Engineer: The target is the bacterial Trp operon repressor: MEDGWRKELIELFASAKTKVEIKELLSVLLTPKEYEELAKRWQIVKRLIEGVPQREIKKELGASIATVTRGSREIQYGNGTFQKFYKRLEVRQTR

The starting design is an antibody Fv: VH: QVQLQQSGPGLVKPSQTLSLTCTVAGGPVIKIGVLWSWIRQPAGKGLEWIGRINFNLRTWYNPSLKSRVTISVDTSKNQFSLRLSSVTAEDTAVYYCARDYQGDKGVFLRMDVWGKGTTVTVSS VL: AIRMTQSPSSLSASVGDRVTITCQASQDVNEYLNWYQQKPGKAPKLLIYVANTLHTGVPSRFSGSGFGTDFTFTISSLQPEDIATYYCQQGYYADLTFGQGTKLEIK

Folding the sequences together gives this model.
């Protein structure tokens, strides 16, 4: 896959100026199933950062244990990206 | 280099509430990736986890103790605390506080820093 | 509540021996198994987390392995300072549980 295609996708998302535009992009680029799974992935990541036991996350979200385990690895190898955005979103919510 | 300093009474009468405090040095008591646990150990016996609290103040308790346990945080004093109500002689133990830490990059909790312990005796 | 059963409950070994302790969970705990060392009169100390990862500063003679329900803790060459009680602990379920402990003595 060309690096140019990934770069253009990044530029597409970075061009959005509002939450409405982000919602529109997600809705047209993703199937409903892809959108649901992506939204659930963030919910898994949040709970993992919050220290929720993995078995409890499975029960709360109706996710497979394989999906939760993958979330743990994504945080481990993600160089702190999820923690950074978790913190950023928590600050925005308290304002 | 987080360090934990325990305080609280060593003698408690039956039916009273046991109250212990753990003061956090070398870091904030509220921090993403850090939870705080209480553990106890009767003399000559194994370890029993009591409960833990996360940085959003969500708590998890040992089901056998849940009706009697409250864990809380005081950010102004940089402390977290244990309250155990309606104590009996069976609550006599050494009580430990511990940091339940995810590490710099992961989410795998382990108790990597422990207080020195507080010996609590429940007796008339 | 998930039970963690350690074997043996106690053992004696000579300096230089290979020591093996097992921990069996009553239900699947995946890889979320930690090991602690407690020397007499002291607080527990973390040795291994996530089944097989050494905590910072822990000597390389300590190791762990396992997945699911069956876990093993090994000291490759026993040293005099390893006299302690060893505990496994699962972190997969909401109610954390420890094994009953294994008391290690030097002959």
């Amino acid at each position: 896959m060309e690096d140019g295609w990934r770069k253009e996708l990044i530029e597409l998302f970075a061009s959005a100026k509002t939450k409405v535009e982000i919602k529109e992009l997600l809705s047209v680029l993703l199937t409903p199933k892809e959108y649901e799974e992506l939204a659930k992935r963030w919910q898994i990541v949040k709970r993992l950062i919050e220290g929720v036991p993995q078995r409890e996350i499975k029960k709360e979200l109706g996710a497979s244990i394989a999906t939760v385990t993958r979330g743990s690895r994504e945080i481990q190898y993600g160089n702190g990206t999820f923690q950074k955005f978790y913190k950023r979103l928590e600050v925005r919510q308290t304002r | 280099q987080v360090q934990l300093q325990q305080s609280g009474p060593g003698l408690v009468k039956p039916s009273q509430t046991l109250s212990l405090t753990c003061t956090v040095a070398g870091g904030p008591v509220i921090k993403i990736g850090v939870l705080w646990s209480w553990i106890r150990q009767p003399a000559g016996k194994g370890l029993e986890w009591i409960g833990r609290i996360n940085f959003n103040l969500r708590t998890w308790y040992n089901p056998s103790l849940k009706s009697r346990v409250t864990i809380s945080v005081d950010t102004s004093k940089n402390q977290f605390s244990l309250r155990l109500s309606s104590v009996t002689a069976e609550d006599t133990a050494v009580y430990y506080c511990a940091r339940d830490y995810q590490g710099d990059k992961g989410v795998f909790l382990r108790m990597d820093v422990w207080g020195k312990g507080t010996t609590v005796t429940v007796s008339s | 509540a998930i039970r963690m059963t350690q074997s043996p409950s106690s053992l004696s070994a000579s300096v230089g021996d290979r020591v093996t302790i097992t921990c069996q969970a009553s239900q699947d705990v995946n890889e979320y198994l930690n090991w602690y060392q407690q020397k007499p009169g002291k607080a527990p100390k973390l040795l291994i987390y996530v089944a097989n990862t050494l905590h910072t500063g822990v000597p390389s003679r300590f190791s762990g392995s396992g997945f699911g329900t069956d876990f093993t803790f090994t000291i490759s060459s026993l040293q005099p300072e390893d006299i302690a009680t060893y505990y496994c602990q699962q972190g997969y379920y909401a109610d954390l549980t420890f094994g009953q402990g294994t008391k290690l003595e030097i002959k």

How does it sit?

Analyst: All structures and binding effects here are computed, not measured. Numbering runs sequentially along each chain. Heavy-chain CDR-H2 meets target I49, E50, V52, P53, E56, E60 and Y86, while CDR-H1 reaches G51, Y86 and K87. CDR-H3 lies against target L48, I49, G51, S72 and I75, and light-chain tyrosines cover target Q54, R55 and I65.

Engineer: Heavy-chain F108 rests against target S72. What does F to M at position 108 do?

Analyst: Predicted binding is about the same, so the start remains the working design. Methionine only grazes target Q54 and S72, suggesting that the ring contributes little.

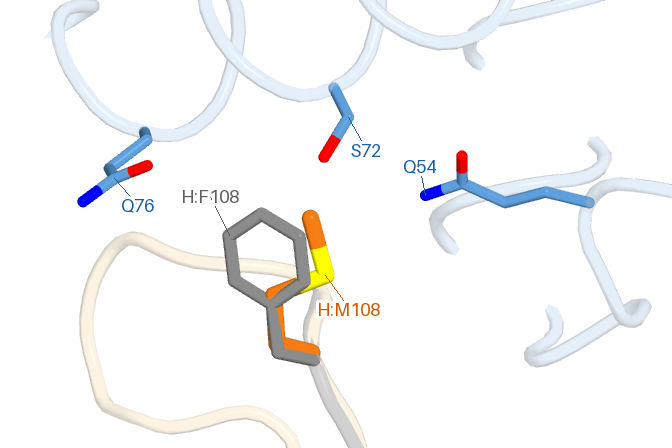
Heavy-chain F to M at position 108, with the old side chain gray, the new one orange, and target Q54, S72 and Q76 blue. Throughout, dashed lines are the polar contacts of just the one model drawn; only those that persist from model to model count as bonds in the text.

Engineer: Take heavy-chain N to G at position 56, R to Q at 58 and F to L at 108, with light-chain A to Y at 94. The asparagine hydrogen-bonds to target E50 and Y86, the arginine pairs with E56 and E60, the phenylalanine meets S72, and the alanine skims P53 and E56.

Analyst: This mutant is expected to be a far weaker binder. It has no reliable placement on the target, so contacts cannot explain the loss.

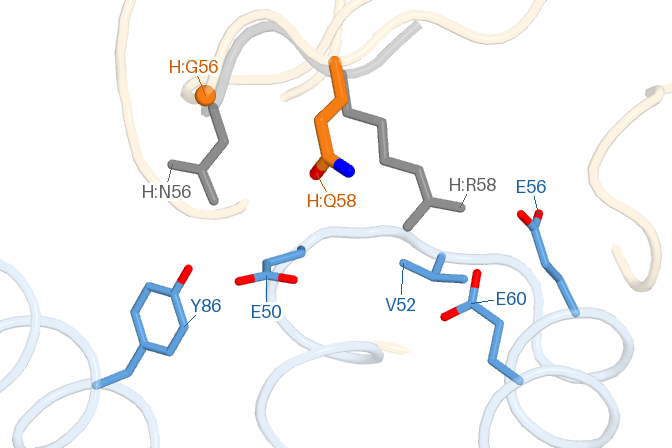
Heavy-chain R to Q at position 58 and N to G at 56, overlaid on the earlier pose beside target E50, E56, E60 and Y86.

Engineer: What about heavy-chain F to G at position 108, removing the side chain beside target S72?

Analyst: Modelled binding hardly moves, and the edit is not kept. Glycine just brushes target Q54, and heavy-chain V107 leaves target L48 and I75. New hydrogen bonds, from heavy-chain R52 to the target G51 backbone and light-chain Y32 to target T69, may compensate.

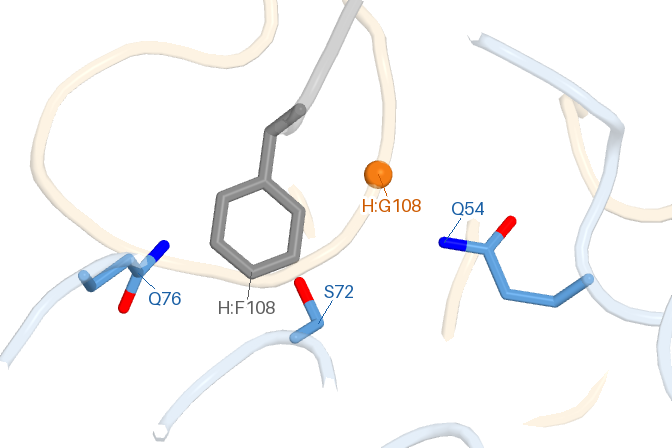
Heavy-chain F to G at position 108, with target Q54, S72 and Q76.

Engineer: And heavy-chain I to M at position 32 with N to K at 56? The isoleucine contacts target Y86 and K87, and the asparagine bonds to E50 and Y86.

Analyst: The pair is predicted to strengthen binding and gives the new working design. Methionine lies against target I49, Q83 and Y86, while lysine runs along E50 and forms a salt bridge with E90. A flexible hydrophobic chain and a positive charge plausibly suit these surfaces, though neither edit is isolated.

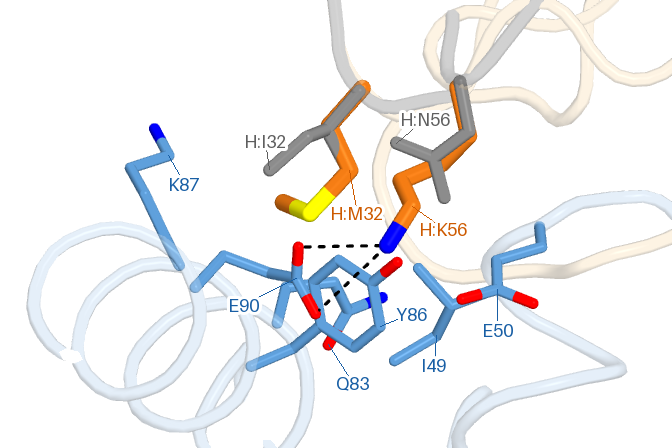
Heavy-chain I to M at position 32 and N to K at 56, with target I49, E50, Q83, Y86 and E90.

Engineer: Consider heavy-chain R to Q at position 52, R to K at 58, Q to L at 102 and G to Y at 106. In that order, the old residues skim target G51 and P53, pair with E56 and E60, hydrogen-bond to the L48 and I49 backbone, and graze Q76.

Analyst: Together they are predicted to weaken binding. Lysine keeps only target E56, leucine contacts I49 and G51, and the other new residues make no lasting contact. Leucine's side chain cannot hydrogen-bond to backbone, which may be part of the cost.

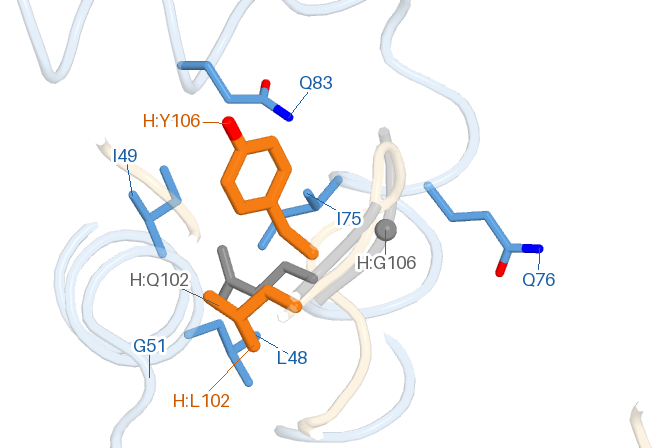
Heavy-chain Q to L at position 102 and G to Y at 106, with target L48, I49, G51 and Q76.

Engineer: Next come heavy-chain L to P at position 35 and N to L at 54, with light-chain Y to P at 93 and A to I at 94. The originals respectively contact target G51, bond to the E50 backbone, lean on R55, and brush P53 and E56.

Analyst: A much weaker binder is expected, with no dependable pose to interpret. The prolines might distort their loops, but that is conjecture.

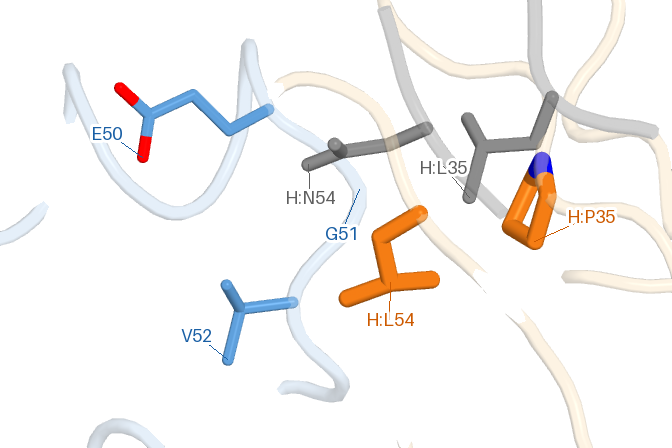
Heavy-chain N to L at position 54 and L to P at 35, with target E50, G51 and V52.

Engineer: Heavy-chain K56 lies along target E50 and pairs with E90. What about K to Y at position 56?

Analyst: That alone is predicted to weaken binding greatly. No trustworthy pose emerges, but a bulky neutral ring probably suits this acidic patch poorly.

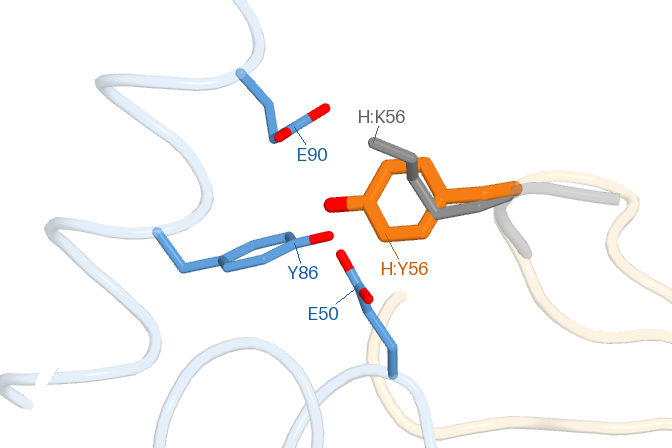
Heavy-chain K to Y at position 56, overlaid on the earlier pose beside target E50, Y86 and E90.

Engineer: Heavy-chain R52 only grazes target G51 and P53. How does R to P at position 52 fare?

Analyst: The mutant is expected to be a far weaker binder. Proline makes no stable target contact, and heavy-chain R58 and W60 lose their polar links to target E56. The arginine may therefore help position CDR-H2, or proline may bend the loop.

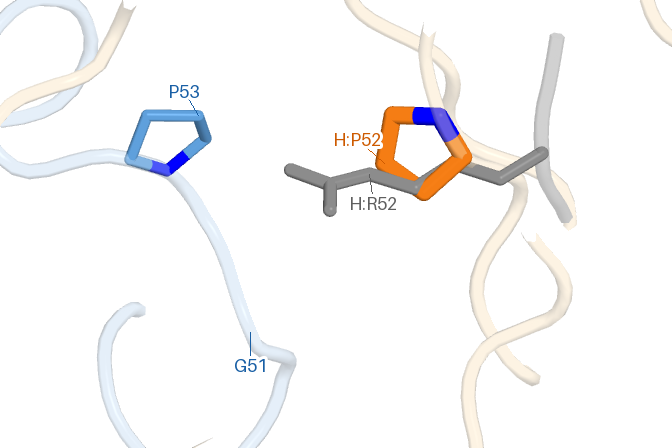
Heavy-chain R to P at position 52, with target G51 and P53.

Engineer: And heavy-chain V to T at position 107, where valine nestles against target L48, S72 and I75?

Analyst: Predicted binding stays level, so valine remains. Threonine loses target L48 but keeps S72 and I75, probably because it shares valine's branched shape.

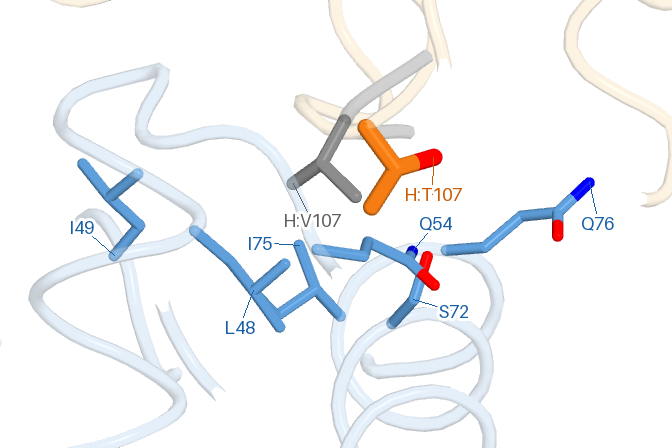
Heavy-chain V to T at position 107, with target L48, S72 and I75.

Engineer: Light-chain Y93 leans on target R55. What does Y to F at position 93 do?

Analyst: No real change in binding is predicted, and the working design stands. Phenylalanine keeps that contact, so the hydroxyl seems dispensable.

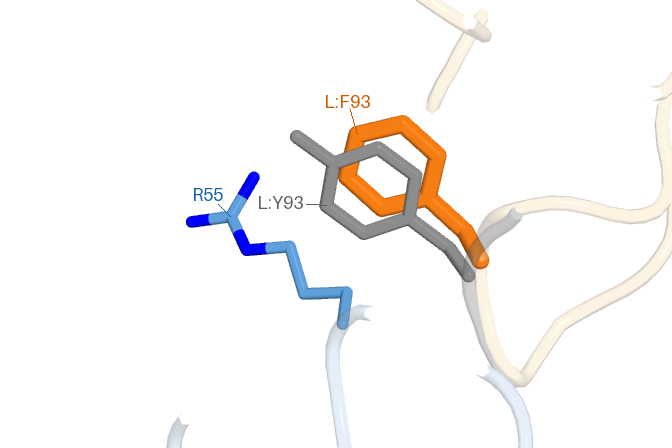
Light-chain Y to F at position 93, with target R55.

Engineer: And light-chain Y to A at position 93, taking that ring off target R55?

Analyst: This is predicted to strengthen binding and is carried forward. Alanine only skims target P53 and R55, but that arginine gains a hydrogen bond with light-chain Q27 and a salt bridge with light-chain D95. Either ring may have kept these polar partners away.

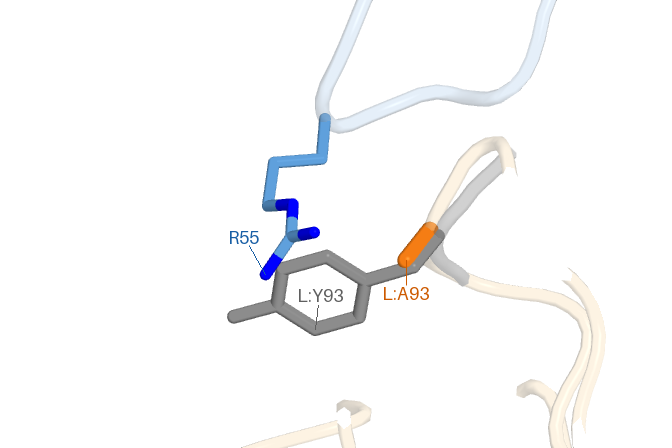
Light-chain Y to A at position 93, with target R55.

Engineer: Heavy-chain R58 forms salt bridges with target E56 and E60. What about R to H at position 58?

Analyst: Expected binding is similar, and arginine stays. Histidine has no persistent target contact, and light-chain D95 loses target R55, although heavy-chain W60 gains target G51. The salt bridges may be worth less than they appear.

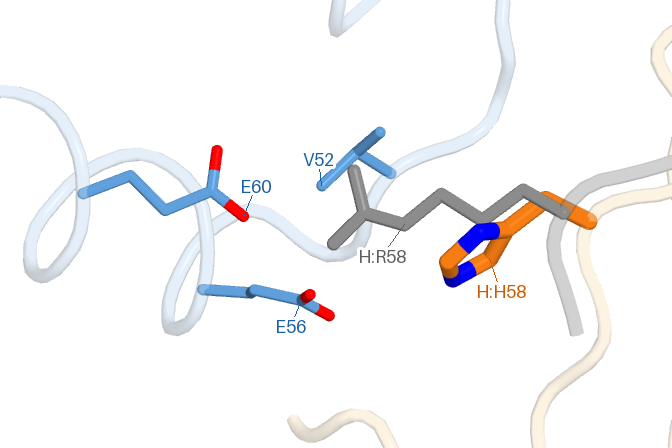
Heavy-chain R to H at position 58, with target V52, E56 and E60.

Engineer: Now take heavy-chain M to F at position 32, R to K at 58 and V to I at 107, with light-chain Y to N at 32. Methionine contacts target I49, Q83, Y86 and K87; arginine, E56 and E60; valine, L48, S72 and I75; and tyrosine, Q54.

Analyst: The combination is predicted to weaken binding. Phenylalanine keeps methionine's partners and asparagine hydrogen-bonds to target Q54, but lysine drops E60 and isoleucine trades S72 and I75 for Y77. Heavy-chain L35 and L109 also leave target G51, so altered packing may be responsible.

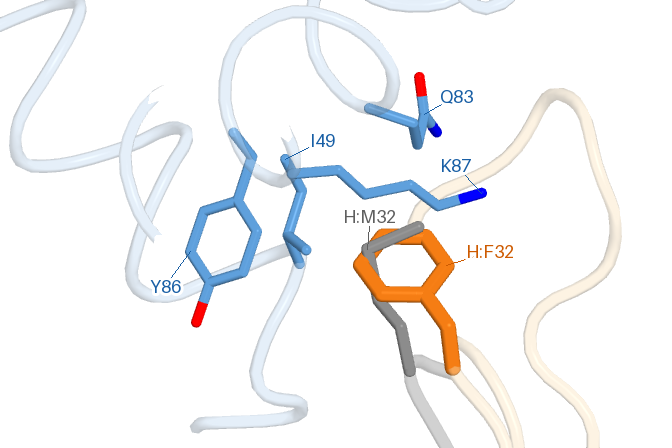
Heavy-chain M to F at position 32, with target I49, Q83, Y86 and K87.

Engineer: What of heavy-chain F to I at position 55 with V to N at 107? The ring sits against target I49, E50 and Y86, and the valine against L48, S72 and I75.

Analyst: This mutant is expected to be a much weaker binder. Isoleucine scarcely reaches target Y86, while asparagine keeps only S72, hydrogen-bonding to it. Lost hydrophobic contact at either site could explain the drop.

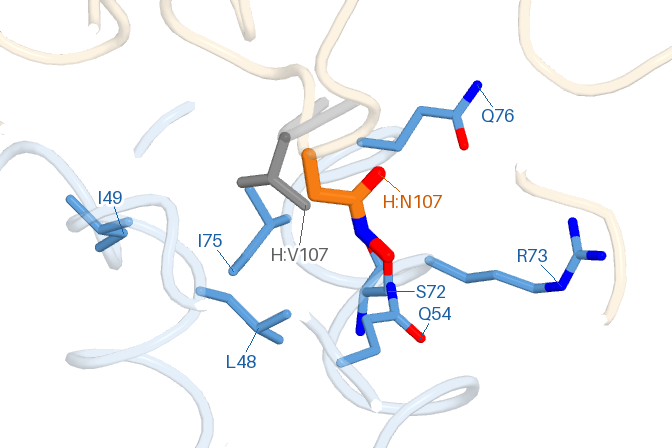
Heavy-chain V to N at position 107, with target L48, S72 and I75.

Engineer: Consider light-chain Y to N at position 32, N to S at 52, G to L at 91 and A to S at 94. The tyrosine rests on target Q54, the old asparagine has no regular partner, the glycine brushes P53, and the alanine brushes P53 and E56.

Analyst: A stronger binder is expected, and it becomes the working design. Light-chain N32 hydrogen-bonds to target Q54, and heavy-chain K105 to target N79, while contacts at the other edited sites stay faint or absent. Those bonds may help, but light-chain N32 also appears in a mutant predicted to be weaker and cannot take sole credit.

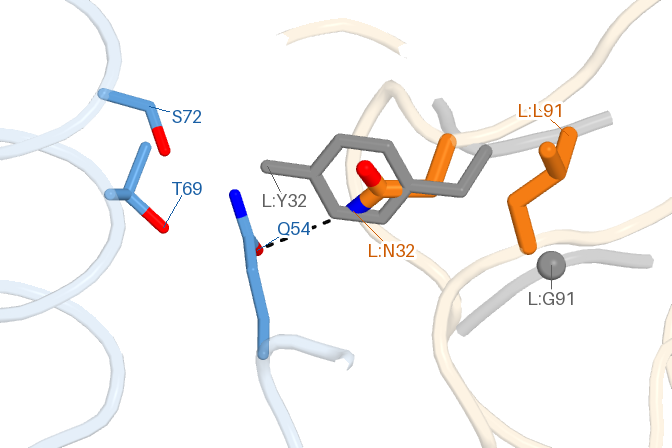
Light-chain Y to N at position 32 and G to L at 91, with target Q54, T69 and S72.

Engineer: Heavy-chain N54 hydrogen-bonds to the target E50 backbone. How about N to T at position 54?

Analyst: Computed binding is essentially unchanged, so asparagine stays. Threonine only grazes target E50, and polar links to target E50, E56 and N79 disappear elsewhere. The contacts do not explain this tolerance.

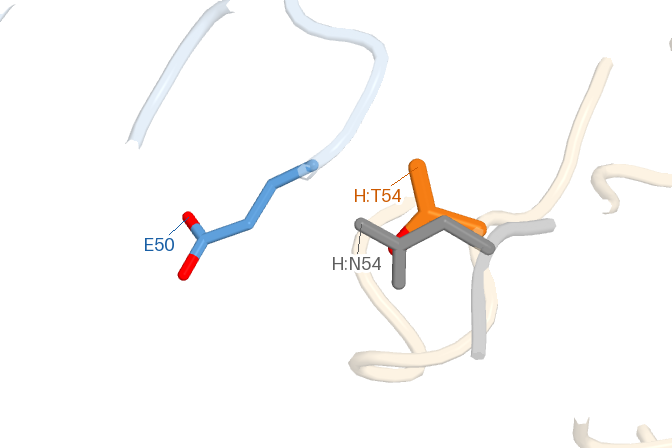
Heavy-chain N to T at position 54, with target E50.

Engineer: And heavy-chain L to F at position 35 with light-chain N to R at 32? The leucine covers target G51, and the asparagine bonds to target Q54.

Analyst: These edits are predicted to weaken binding. Phenylalanine contacts target E50 and G51, and arginine lies along Q54 and hydrogen-bonds to S72. However, heavy-chain M32 loses target I49 and heavy-chain K105 loses target N79, suggesting that the added bulk shifts the fit.

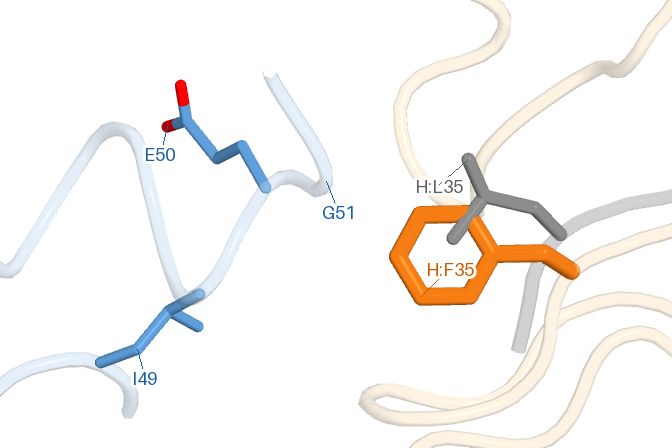
Heavy-chain L to F at position 35, with target I49, E50 and G51.

Engineer: Heavy-chain G106 skims target I75, Q76 and Q83. What does G to A at position 106 do?

Analyst: It leaves predicted binding much as before and is not kept. Alanine makes the same faint contacts, so a methyl group apparently fits without adding much.

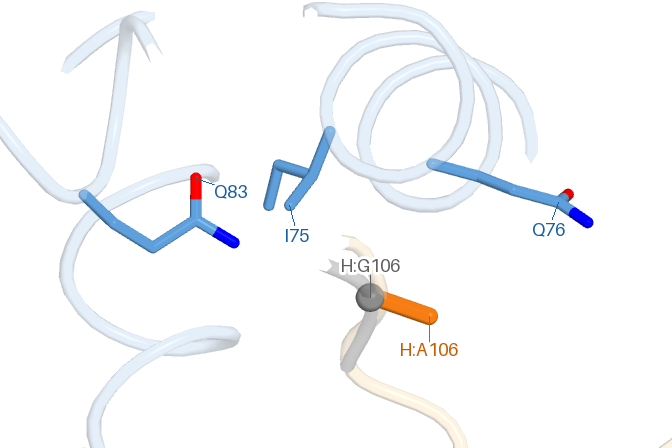
Heavy-chain G to A at position 106, with target I75, Q76 and Q83.

Engineer: Which design comes out best?

Analyst: It is the current working design: VH: QVQLQQSGPGLVKPSQTLSLTCTVAGGPVIKMGVLWSWIRQPAGKGLEWIGRINFKLRTWYNPSLKSRVTISVDTSKNQFSLRLSSVTAEDTAVYYCARDYQGDKGVFLRMDVWGKGTTVTVSS VL: AIRMTQSPSSLSASVGDRVTITCQASQDVNENLNWYQQKPGKAPKLLIYVASTLHTGVPSRFSGSGFGTDFTFTISSLQPEDIATYYCQQLYASDLTFGQGTKLEIK

It carries heavy-chain M32 and K56 with light-chain N32, S52, L91, A93 and S94. It is expected to be a far stronger binder than the start, with moderate confidence in the modelled interface.

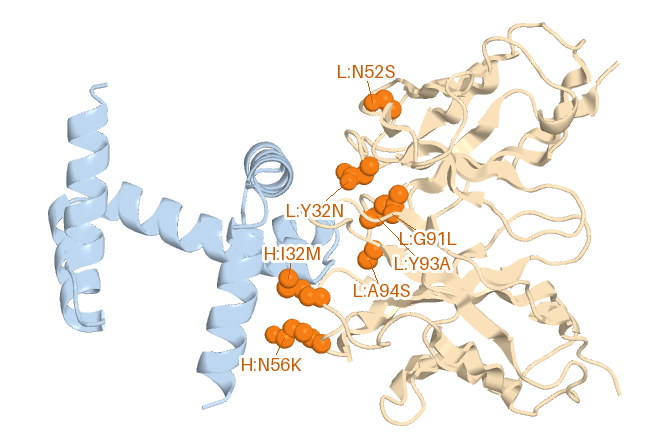
The whole final complex, with the target pale blue, the binder pale orange, and side chains that differ from the start as orange spheres.

Engineer: What does this target want from a binder?

Analyst: The predictions favor hydrophobic side chains around target I49 and Y86, supplied by heavy-chain M32 and F55, with a positive heavy-chain K56 beside target E50 and E90. They favor a compact branched residue at heavy-chain 107 against target S72 and I75. The best design also retains heavy-chain Q102 bonding to the target backbone, heavy-chain L35 and L109 over target G51, and the rings of heavy-chain W60 and light-chain Y92, although none is edited in isolation.

Near target Q54 and R55, they favor polar partners such as light-chain N32 and Q27, with a small residue at light-chain 93. Heavy-chain 54, 58, 106 and 108 tolerate the single edits tried. The predictions argue against proline at heavy-chain 52 and tyrosine at heavy-chain 56 and, less specifically, against combinations that strip hydrophobic contacts, crowd the interface or put prolines into contacting loops.